# A helical minibinder against a DUF2384 domain-containing protein

The target is a DUF2384 domain-containing protein from Rhodanobacteraceae.

Target sequence: MNPIRYFRNVAVELVRLNSAREAAIVEAFTALEEHIPALASLAVQNIGERGRAAHWMSMHQRAFGGRSAYDLLADGDVDTVWDRLTGEDGAPVPRLSRAPSTDGPGG

Starting binder: NRLRRIAAMVIIMIEEHKRLLRYYNGPGFAELREFLQRILRKLQRYLNMLRRQIAAEEAEEEQQ

Predicted structure:
Amino acid sequence: MNPIRYFRNVAVELVRLNSAREAAIVEAFTALEEHIPALASLAVQNIGERGRAAHWMSMHQRAFGGRSAYDLLADGDVDTVWDRLTGEDGAPVPRLSRAPSTDGPGG
Amino acid sequence: NRLRRIAAMVIIMIEEHKRLLRYYNGPGFAELREFLQRILRKLQRYLNMLRRQIAAEEAEEEQQ
Repeated sequence: MNPIRYFRNVAVELVRLNSAREAAIVEAFTALEEHIPALASLAVQNIGERGRAAHWMSMHQRAFGGRSAYDLLADGDVDTVWDRLTGEDGAPVPRLSRAPSTDGPGG
Repeated sequence: NRLRRIAAMVIIMIEEHKRLLRYYNGPGFAELREFLQRILRKLQRYLNMLRRQIAAEEAEEEQQ
């Protein structure tokens, strides 16, 4: 068996999974806008644009114990996400960045 | 400028939540009303914080 053939399937599958993830990120933020519009608007305004706010909500973050903001919302914890977005937890407010944000702007 | 845009958005959301609280005042909406009141208090607290930051920026500009 030619082992290079195996990695063609890997590459195709990773592209498919990434596309599905991108669609889910957009869909999740649309639901956030519908159900908790104040939080969605806060994310867009402080981070700078809708696309990046949607990705921020889906990122696993050290400030959330390695979980996403949606994981906290699923547990009923709106406050921690709110405080992170406003800077009320004492850490710098997330903002639009051209490069990946500074590593770990945790408190 | 950026802080003023955020504050304007927060003011709009405060008014929307007040409107929703007037609309959902029946006994079947207790959980929704509690959630809306919680968000309203967060919005008001955040607006106060933004206003302090705006005032600080304006004071610095006047010292130029």

Every structure here is computed, and every statement about binding is inferred from those structures rather than measured.

## Step 1: Arg2Tyr and Lys42Arg

The starting binder is the first reference. In its helix 1, Arg2 hydrogen-bonds to the backbone of target Asn46 and lies against target Arg95 despite their like charges. In helix 2, Lys42 forms a salt bridge with target Asp79 and rests on target Trp82.

Together the replacements are predicted to be very harmful, leaving no reliable binding pose. Lys42Arg keeps its charge, so losing Arg2 is the likelier cause, though neither is tested alone.

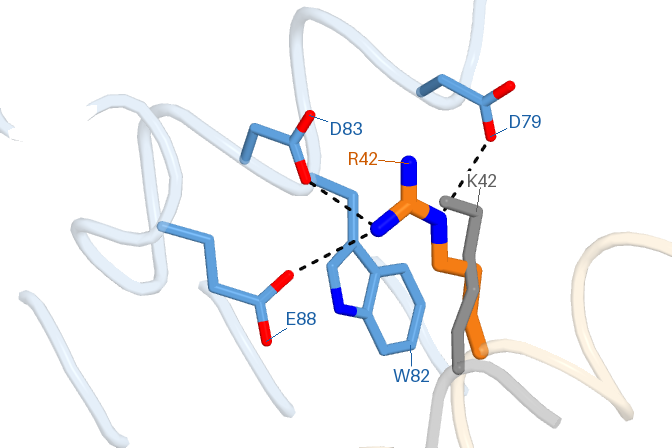
Lys42Arg beside target Asp79, Trp82, Asp83 and Glu88, with the old side chain gray, the new one orange and target residues blue. Dashes in these pictures mark polar contacts in a single prediction; a bond that most other predictions lack is treated as absent in the text.

## Step 2: Phe35Gln

Phe35, in binder helix 2, leans on target Ile36. The replacement is predicted to be harmless but brings no gain, and the reference stays. Gln35 makes no lasting contact, and binder Met13 loses touch with target Ser41. The hydrophobic contact at position 35 apparently contributes little.

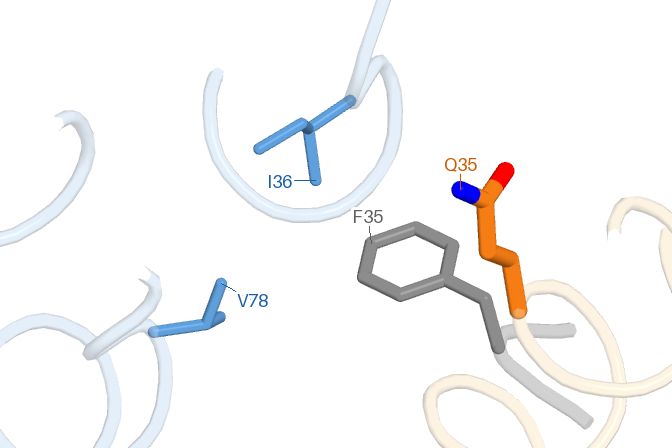
Phe35Gln with target Ile36 and Val78.

## Step 3: Phe35Glu and Tyr46Leu

Phe35 is replaced along with Tyr46, a helix 2 residue that packs against target Leu42 and Thr86 and hydrogen-bonds to target Asn46. The variant is predicted to bind far worse, with no convincing placement on the target. Leucine lacks tyrosine's ring and hydroxyl, a plausible cause given that position 35 tolerates glutamine. The new negative charge may also contribute.

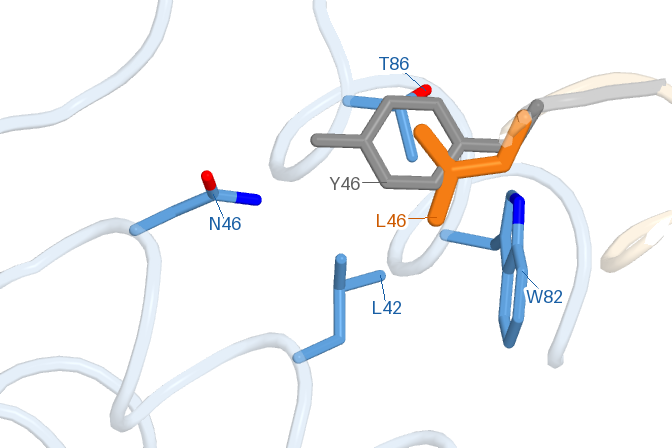
Tyr46Leu, overlaid on the reference pose, with target Leu42, Asn46, Trp82 and Thr86.

## Step 4: His17Tyr

His17, in binder helix 1, only grazes target Ala38. The replacement is expected to enhance affinity and joins the reference.

Tyr17 covers target Pro37 and Ala38 and hydrogen-bonds to the Ala38 backbone, while binder Leu43 also comes to rest on Ala38. These small residues begin a target helix, and the longer aromatic side chain probably suits them because it offers both a flat face and a hydroxyl that reaches exposed backbone.

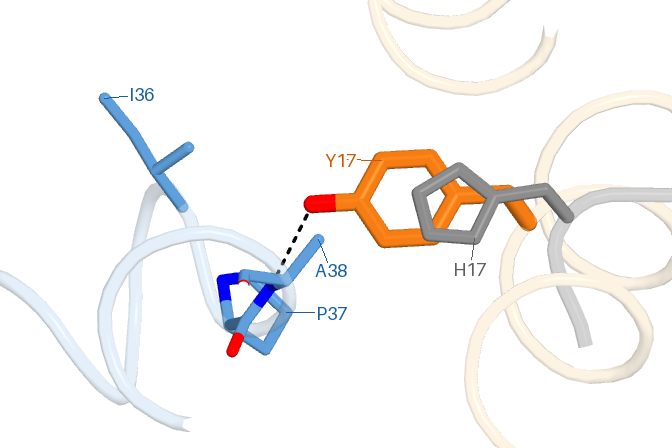
His17Tyr with target Ile36, Pro37 and Ala38.

## Step 5: Met9Val and Arg38His

In the reference, Met9 of helix 1 lies across target Ser41, Leu42 and Gln45, and Arg38 of helix 2 forms a salt bridge with target Asp79. The variant comes out ahead in the prediction, and both replacements are kept.

Val9 touches only target Gln45, and His38 hydrogen-bonds to target Asp79. Elsewhere, binder Ile39 gains contact with target Trp82, and binder Lys42 pairs with target Asp83. The shorter side chains may let helix 2 settle more closely, but their separate effects are unknown.

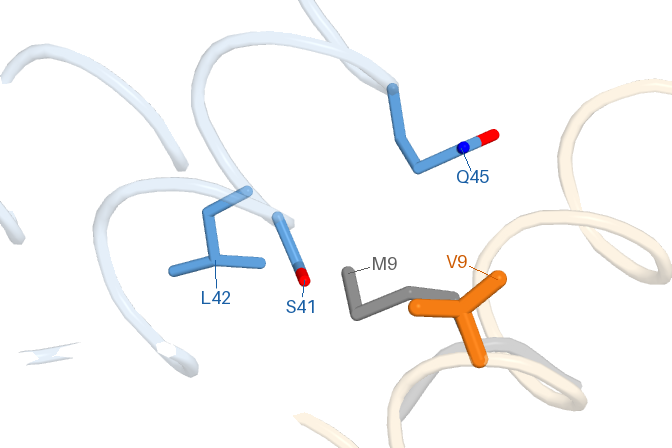
Met9Val with target Ser41, Leu42 and Gln45.

## Step 6: Met13Leu and Lys42Arg

Met13, in helix 1, now touches target Pro37 and Ala38. Lys42 lies on target Trp82 and pairs with target Asp79 and Asp83. This combination is predicted to bind better and becomes the reference.

Leu13 sits against target Ala38 and Ser41. Arg42 keeps the lysine's partners and adds a salt bridge to target Glu88. Its broad guanidinium group seems well suited to spanning this acidic cluster, although the step does not separate the replacements.

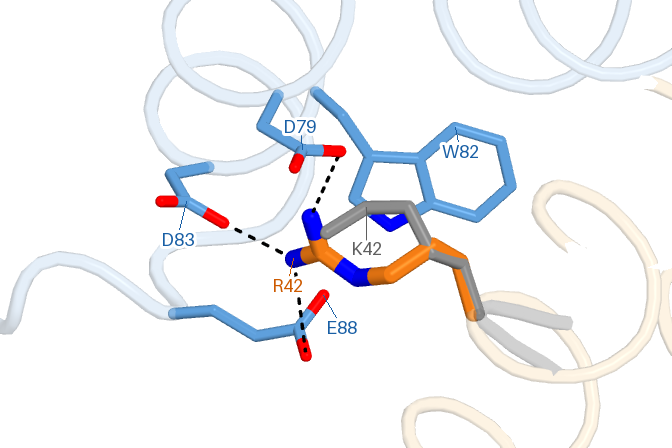
Lys42Arg with target Asp79, Trp82, Asp83 and Glu88.

## Step 7: Tyr46Phe and Met49Gln

Tyr46 packs against target Leu42 and Thr86 and hydrogen-bonds to target Asn46. Met49, a turn further along helix 2, rests on target Glu88. The pair is expected to reduce affinity and is dropped.

Phe46 preserves the packing but has no hydroxyl for target Asn46, while Gln49 trades the Glu88 contact for a hydrogen bond to the backbone of target Thr86. The missing hydroxyl is a likely cost, though Gln49 may share responsibility.

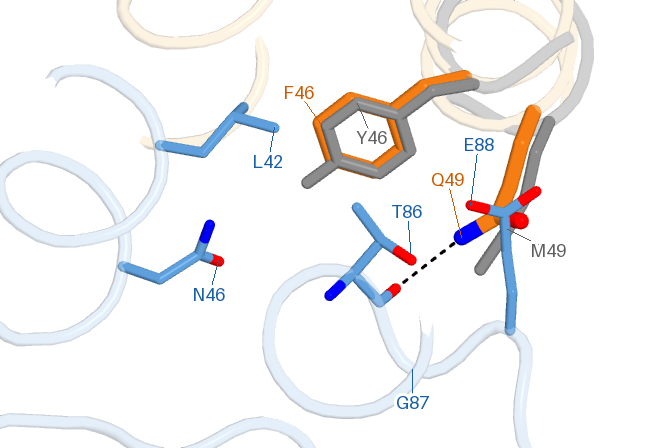
Tyr46Phe and Met49Gln with target Leu42, Asn46, Thr86, Gly87 and Glu88.

## Step 8: Ile39Val

Ile39, in binder helix 2, touches target Trp82. Shortening it is predicted to be harmless, with no advantage that would change the reference. Val39 still reaches the tryptophan, so isoleucine's extra carbon appears dispensable.

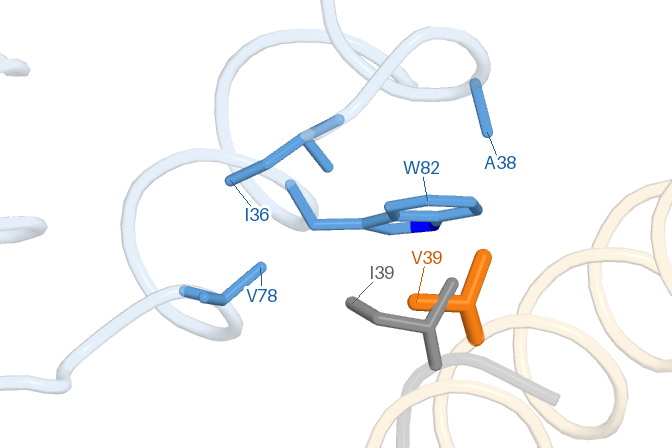
Ile39Val with target Ile36, Ala38, Val78 and Trp82.

## Step 9: Pro27Gly and Met49Arg

Pro27 lies in the binder's loop with no stable target contact, and Met49 rests on target Glu88. The variant comes out level in the prediction and is not adopted.

Gly27 also stays clear of the target. Arg49 keeps the Glu88 contact and hydrogen-bonds to the backbone of target Thr86, but forms no salt bridge. An added polar contact at this edge may only repay the cost of displacing water.

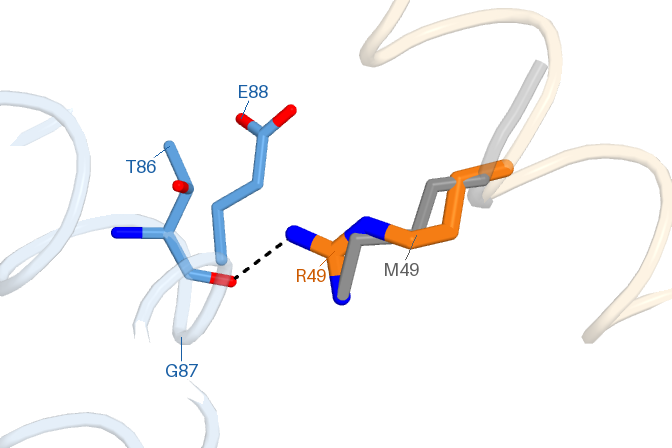
Met49Arg with target Thr86, Gly87 and Glu88.

## Step 10: Arg45Lys

Arg45, in binder helix 2, forms a salt bridge with target Glu88. The replacement is expected neither to help nor to hurt, so the reference keeps arginine. Lys45 hardly reaches Glu88, suggesting that this bridge to a target loop is secondary.

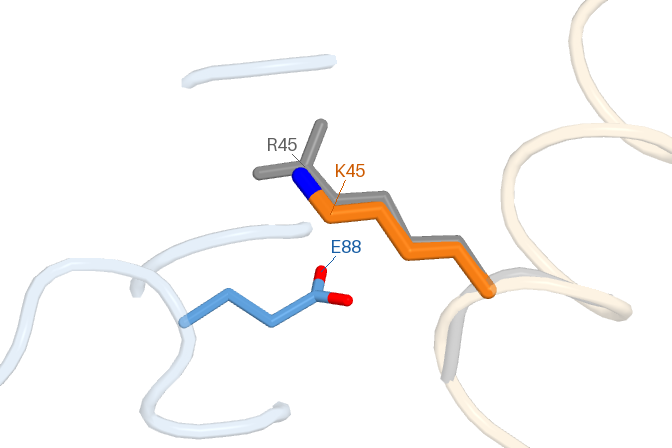
Arg45Lys with target Glu88.

## Step 11: Ile39Leu and Arg42Glu

Binder Ile39 and Arg42 both touch target Trp82, and Arg42 also pairs with target Asp79, Asp83 and Glu88. The replacements are expected to hurt severely, and no trustworthy pose remains. Glu42 would put a negative charge into an acidic cluster, making repulsion the probable explanation. Any effect of Leu39 is masked.

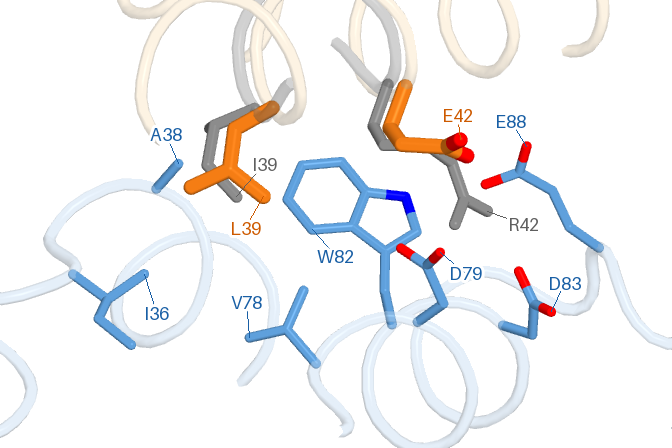
Arg42Glu and Ile39Leu, overlaid on the reference pose, with target Ile36, Ala38, Val78, Asp79, Trp82, Asp83 and Glu88.

## Step 12: Leu43Pro and Met49Ile

In binder helix 2, Leu43 packs against target Ala38 and Trp82, and Met49 against target Glu88. This variant falls far behind in the prediction and has no dependable pose. Proline cannot donate a backbone hydrogen bond, so it probably distorts the helix as well as removing leucine's packing. The share due to Ile49 is unknown.

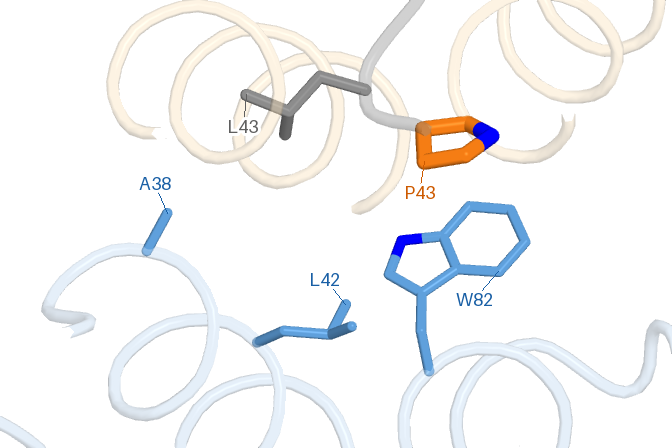
Leu43Pro with target Ala38, Leu42 and Trp82.

## Step 13: Arg42Lys and Tyr46Phe

Binder Arg42 spans target Asp79, Asp83 and Glu88, while binder Tyr46 hydrogen-bonds to target Asn46. Replacing both is predicted to be harmful, and the reference stands.

Lys42 keeps the aspartates but misses Glu88, and Phe46 packs as before without the hydrogen bond. Binder Arg45 also loses target Glu88, and binder Arg2 no longer lies against target Arg95. Even conservative replacements seem to loosen this polar network. Phe46 is common to this step and step 7, which points to the hydroxyl without isolating it.

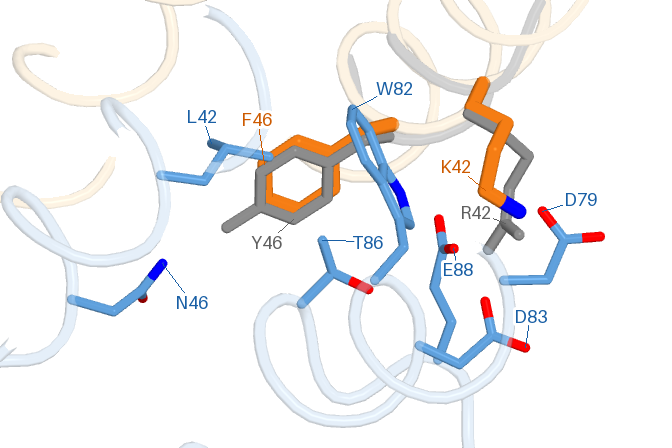
Arg42Lys and Tyr46Phe with target Leu42, Asn46, Asp79, Trp82, Asp83, Thr86 and Glu88.

## Step 14: Arg2Gln and Tyr17Leu

In the reference, Arg2 hydrogen-bonds to both the backbone and side chain of target Asn46 and touches target Arg95. Tyr17 covers target Pro37 and Ala38 and bonds to the Ala38 backbone. The pair is expected to reduce affinity greatly.

Gln2 retains only the Arg95 contact, and Leu17 has no lasting partner. Binder Leu43 loses target Ala38, while binder His38 gains packing against target Asp79. Helix 1 probably suffers from losing its hold at both ends.

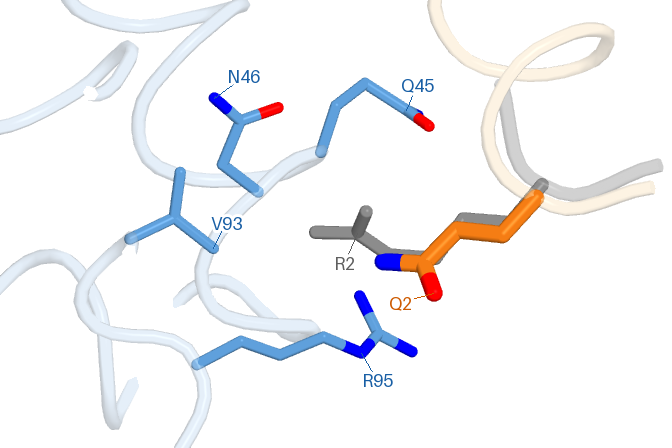
Arg2Gln with target Gln45, Asn46, Val93 and Arg95.

## Step 15: Tyr17Thr and Tyr46Met

Both binder tyrosines combine packing with a hydrogen bond, Tyr17 at target Pro37 and Ala38, and Tyr46 at target Leu42, Thr86 and Asn46. The variant is predicted to bind much worse, and its position on the target is uncertain. Threonine is probably too short to stand in for Tyr17, and methionine offers neither ring nor hydroxyl. Either loss could dominate.

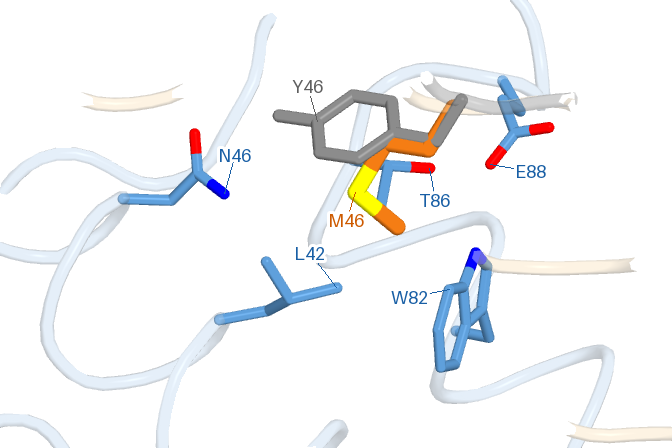
Tyr46Met, overlaid on the reference pose, with target Leu42, Asn46, Trp82, Thr86 and Glu88.

## Step 16: Arg2Ser and Val9Tyr

Binder Arg2 engages target Asn46 and Arg95, and binder Val9 touches target Gln45. The replacements come out behind in the prediction and are not kept.

Ser2 loses the bonds to Asn46 and only brushes Arg95. Tyr9 gains no new partner despite its bulk. As in steps 1 and 14, losing Arg2 is a plausible cause, but it is again accompanied by another change.

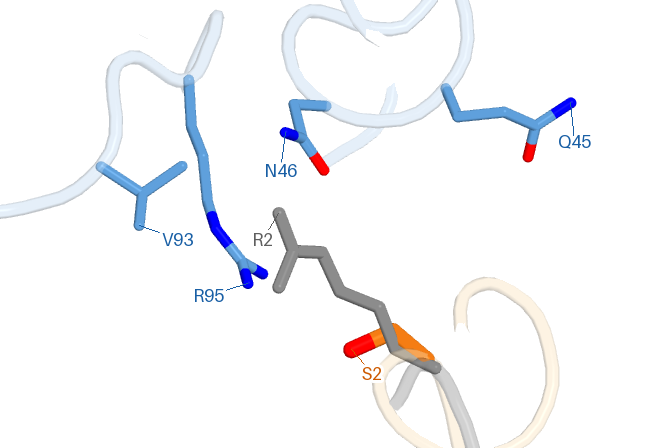
Arg2Ser with target Gln45, Asn46, Val93 and Arg95.

## Step 17: Leu13Met

Binder Leu13 lies against target Ala38 and Ser41. Restoring methionine is predicted to be harmless without being helpful, so leucine stays. Met13 touches only Ala38. Since either residue serves, the predicted gain in step 6 probably comes mainly from Arg42.

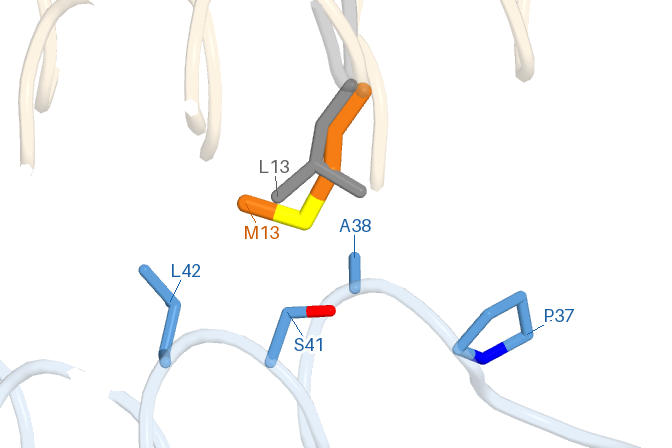
Leu13Met with target Pro37, Ala38, Ser41 and Leu42.

## Step 18: Tyr46Trp

Binder Tyr46 packs against target Leu42 and Thr86 and hydrogen-bonds to target Asn46. This single replacement is predicted to be very harmful.

Trp46 lies instead against target Ser41, Leu42 and Gln45, losing Thr86 and Asn46. Binder Arg2 loses its backbone bond to target Asn46 and its packing on target Arg95, and binder Arg5 loses a hydrogen bond to target Gln45. New packing of binder Ile6 on target Gln45 and binder His38 on target Asp79 does not compensate. The larger ring apparently fits only by disturbing helix 1.

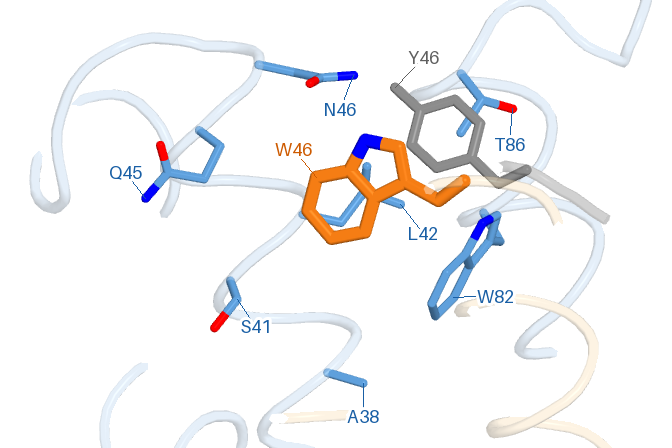
Tyr46Trp with target Ala38, Ser41, Leu42, Gln45, Asn46, Trp82 and Thr86.

## The resulting design

The best design is the reference from step 6, carrying Met9Val, Met13Leu, His17Tyr, Arg38His and Lys42Arg. It is predicted to bind far better than the starting binder, with a confidently modelled interface.

Final binder: NRLRRIAAVVIILIEEYKRLLRYYNGPGFAELREFLQHILRRLQRYLNMLRRQIAAEEAEEEQQ

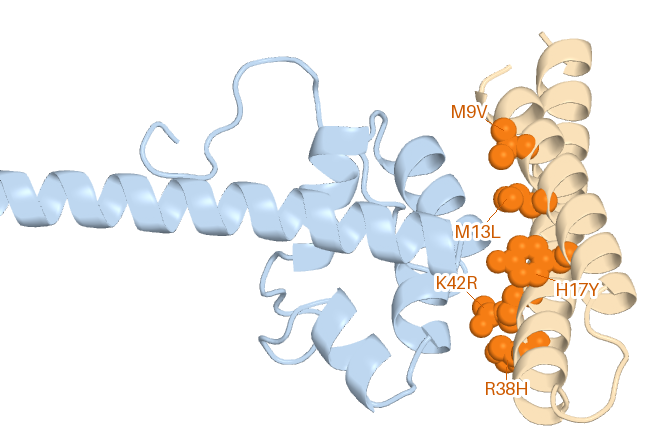
The final complex, with the target pale blue, the binder pale orange and side chains that differ from the start as orange spheres.

## What this target wants from a binder

The predictions favor tyrosine at binder positions 17 and 46, where a ring packs and a hydroxyl finds a partner, respectively the backbone of target Ala38 and target Asn46. These positions have the most direct evidence, from single replacements. They also favor arginine at binder position 42, facing target Asp79, Asp83 and Glu88, and probably at position 2, reaching target Asn46 despite the nearby target Arg95.

Around these, aliphatic side chains suit the modelled interface: leucine or methionine at binder position 13, and isoleucine or valine at 39 and leucine at 43 against target Trp82. Binder Val9 and His38 are favored as a pair. Binder positions 27, 35, 45 and 49 tolerate some change without a predicted gain.

The predictions argue against a negative charge facing the acidic cluster, proline within helix 2, short nonaromatic residues at binder position 17, and either enlarging Tyr46 or removing its hydroxyl.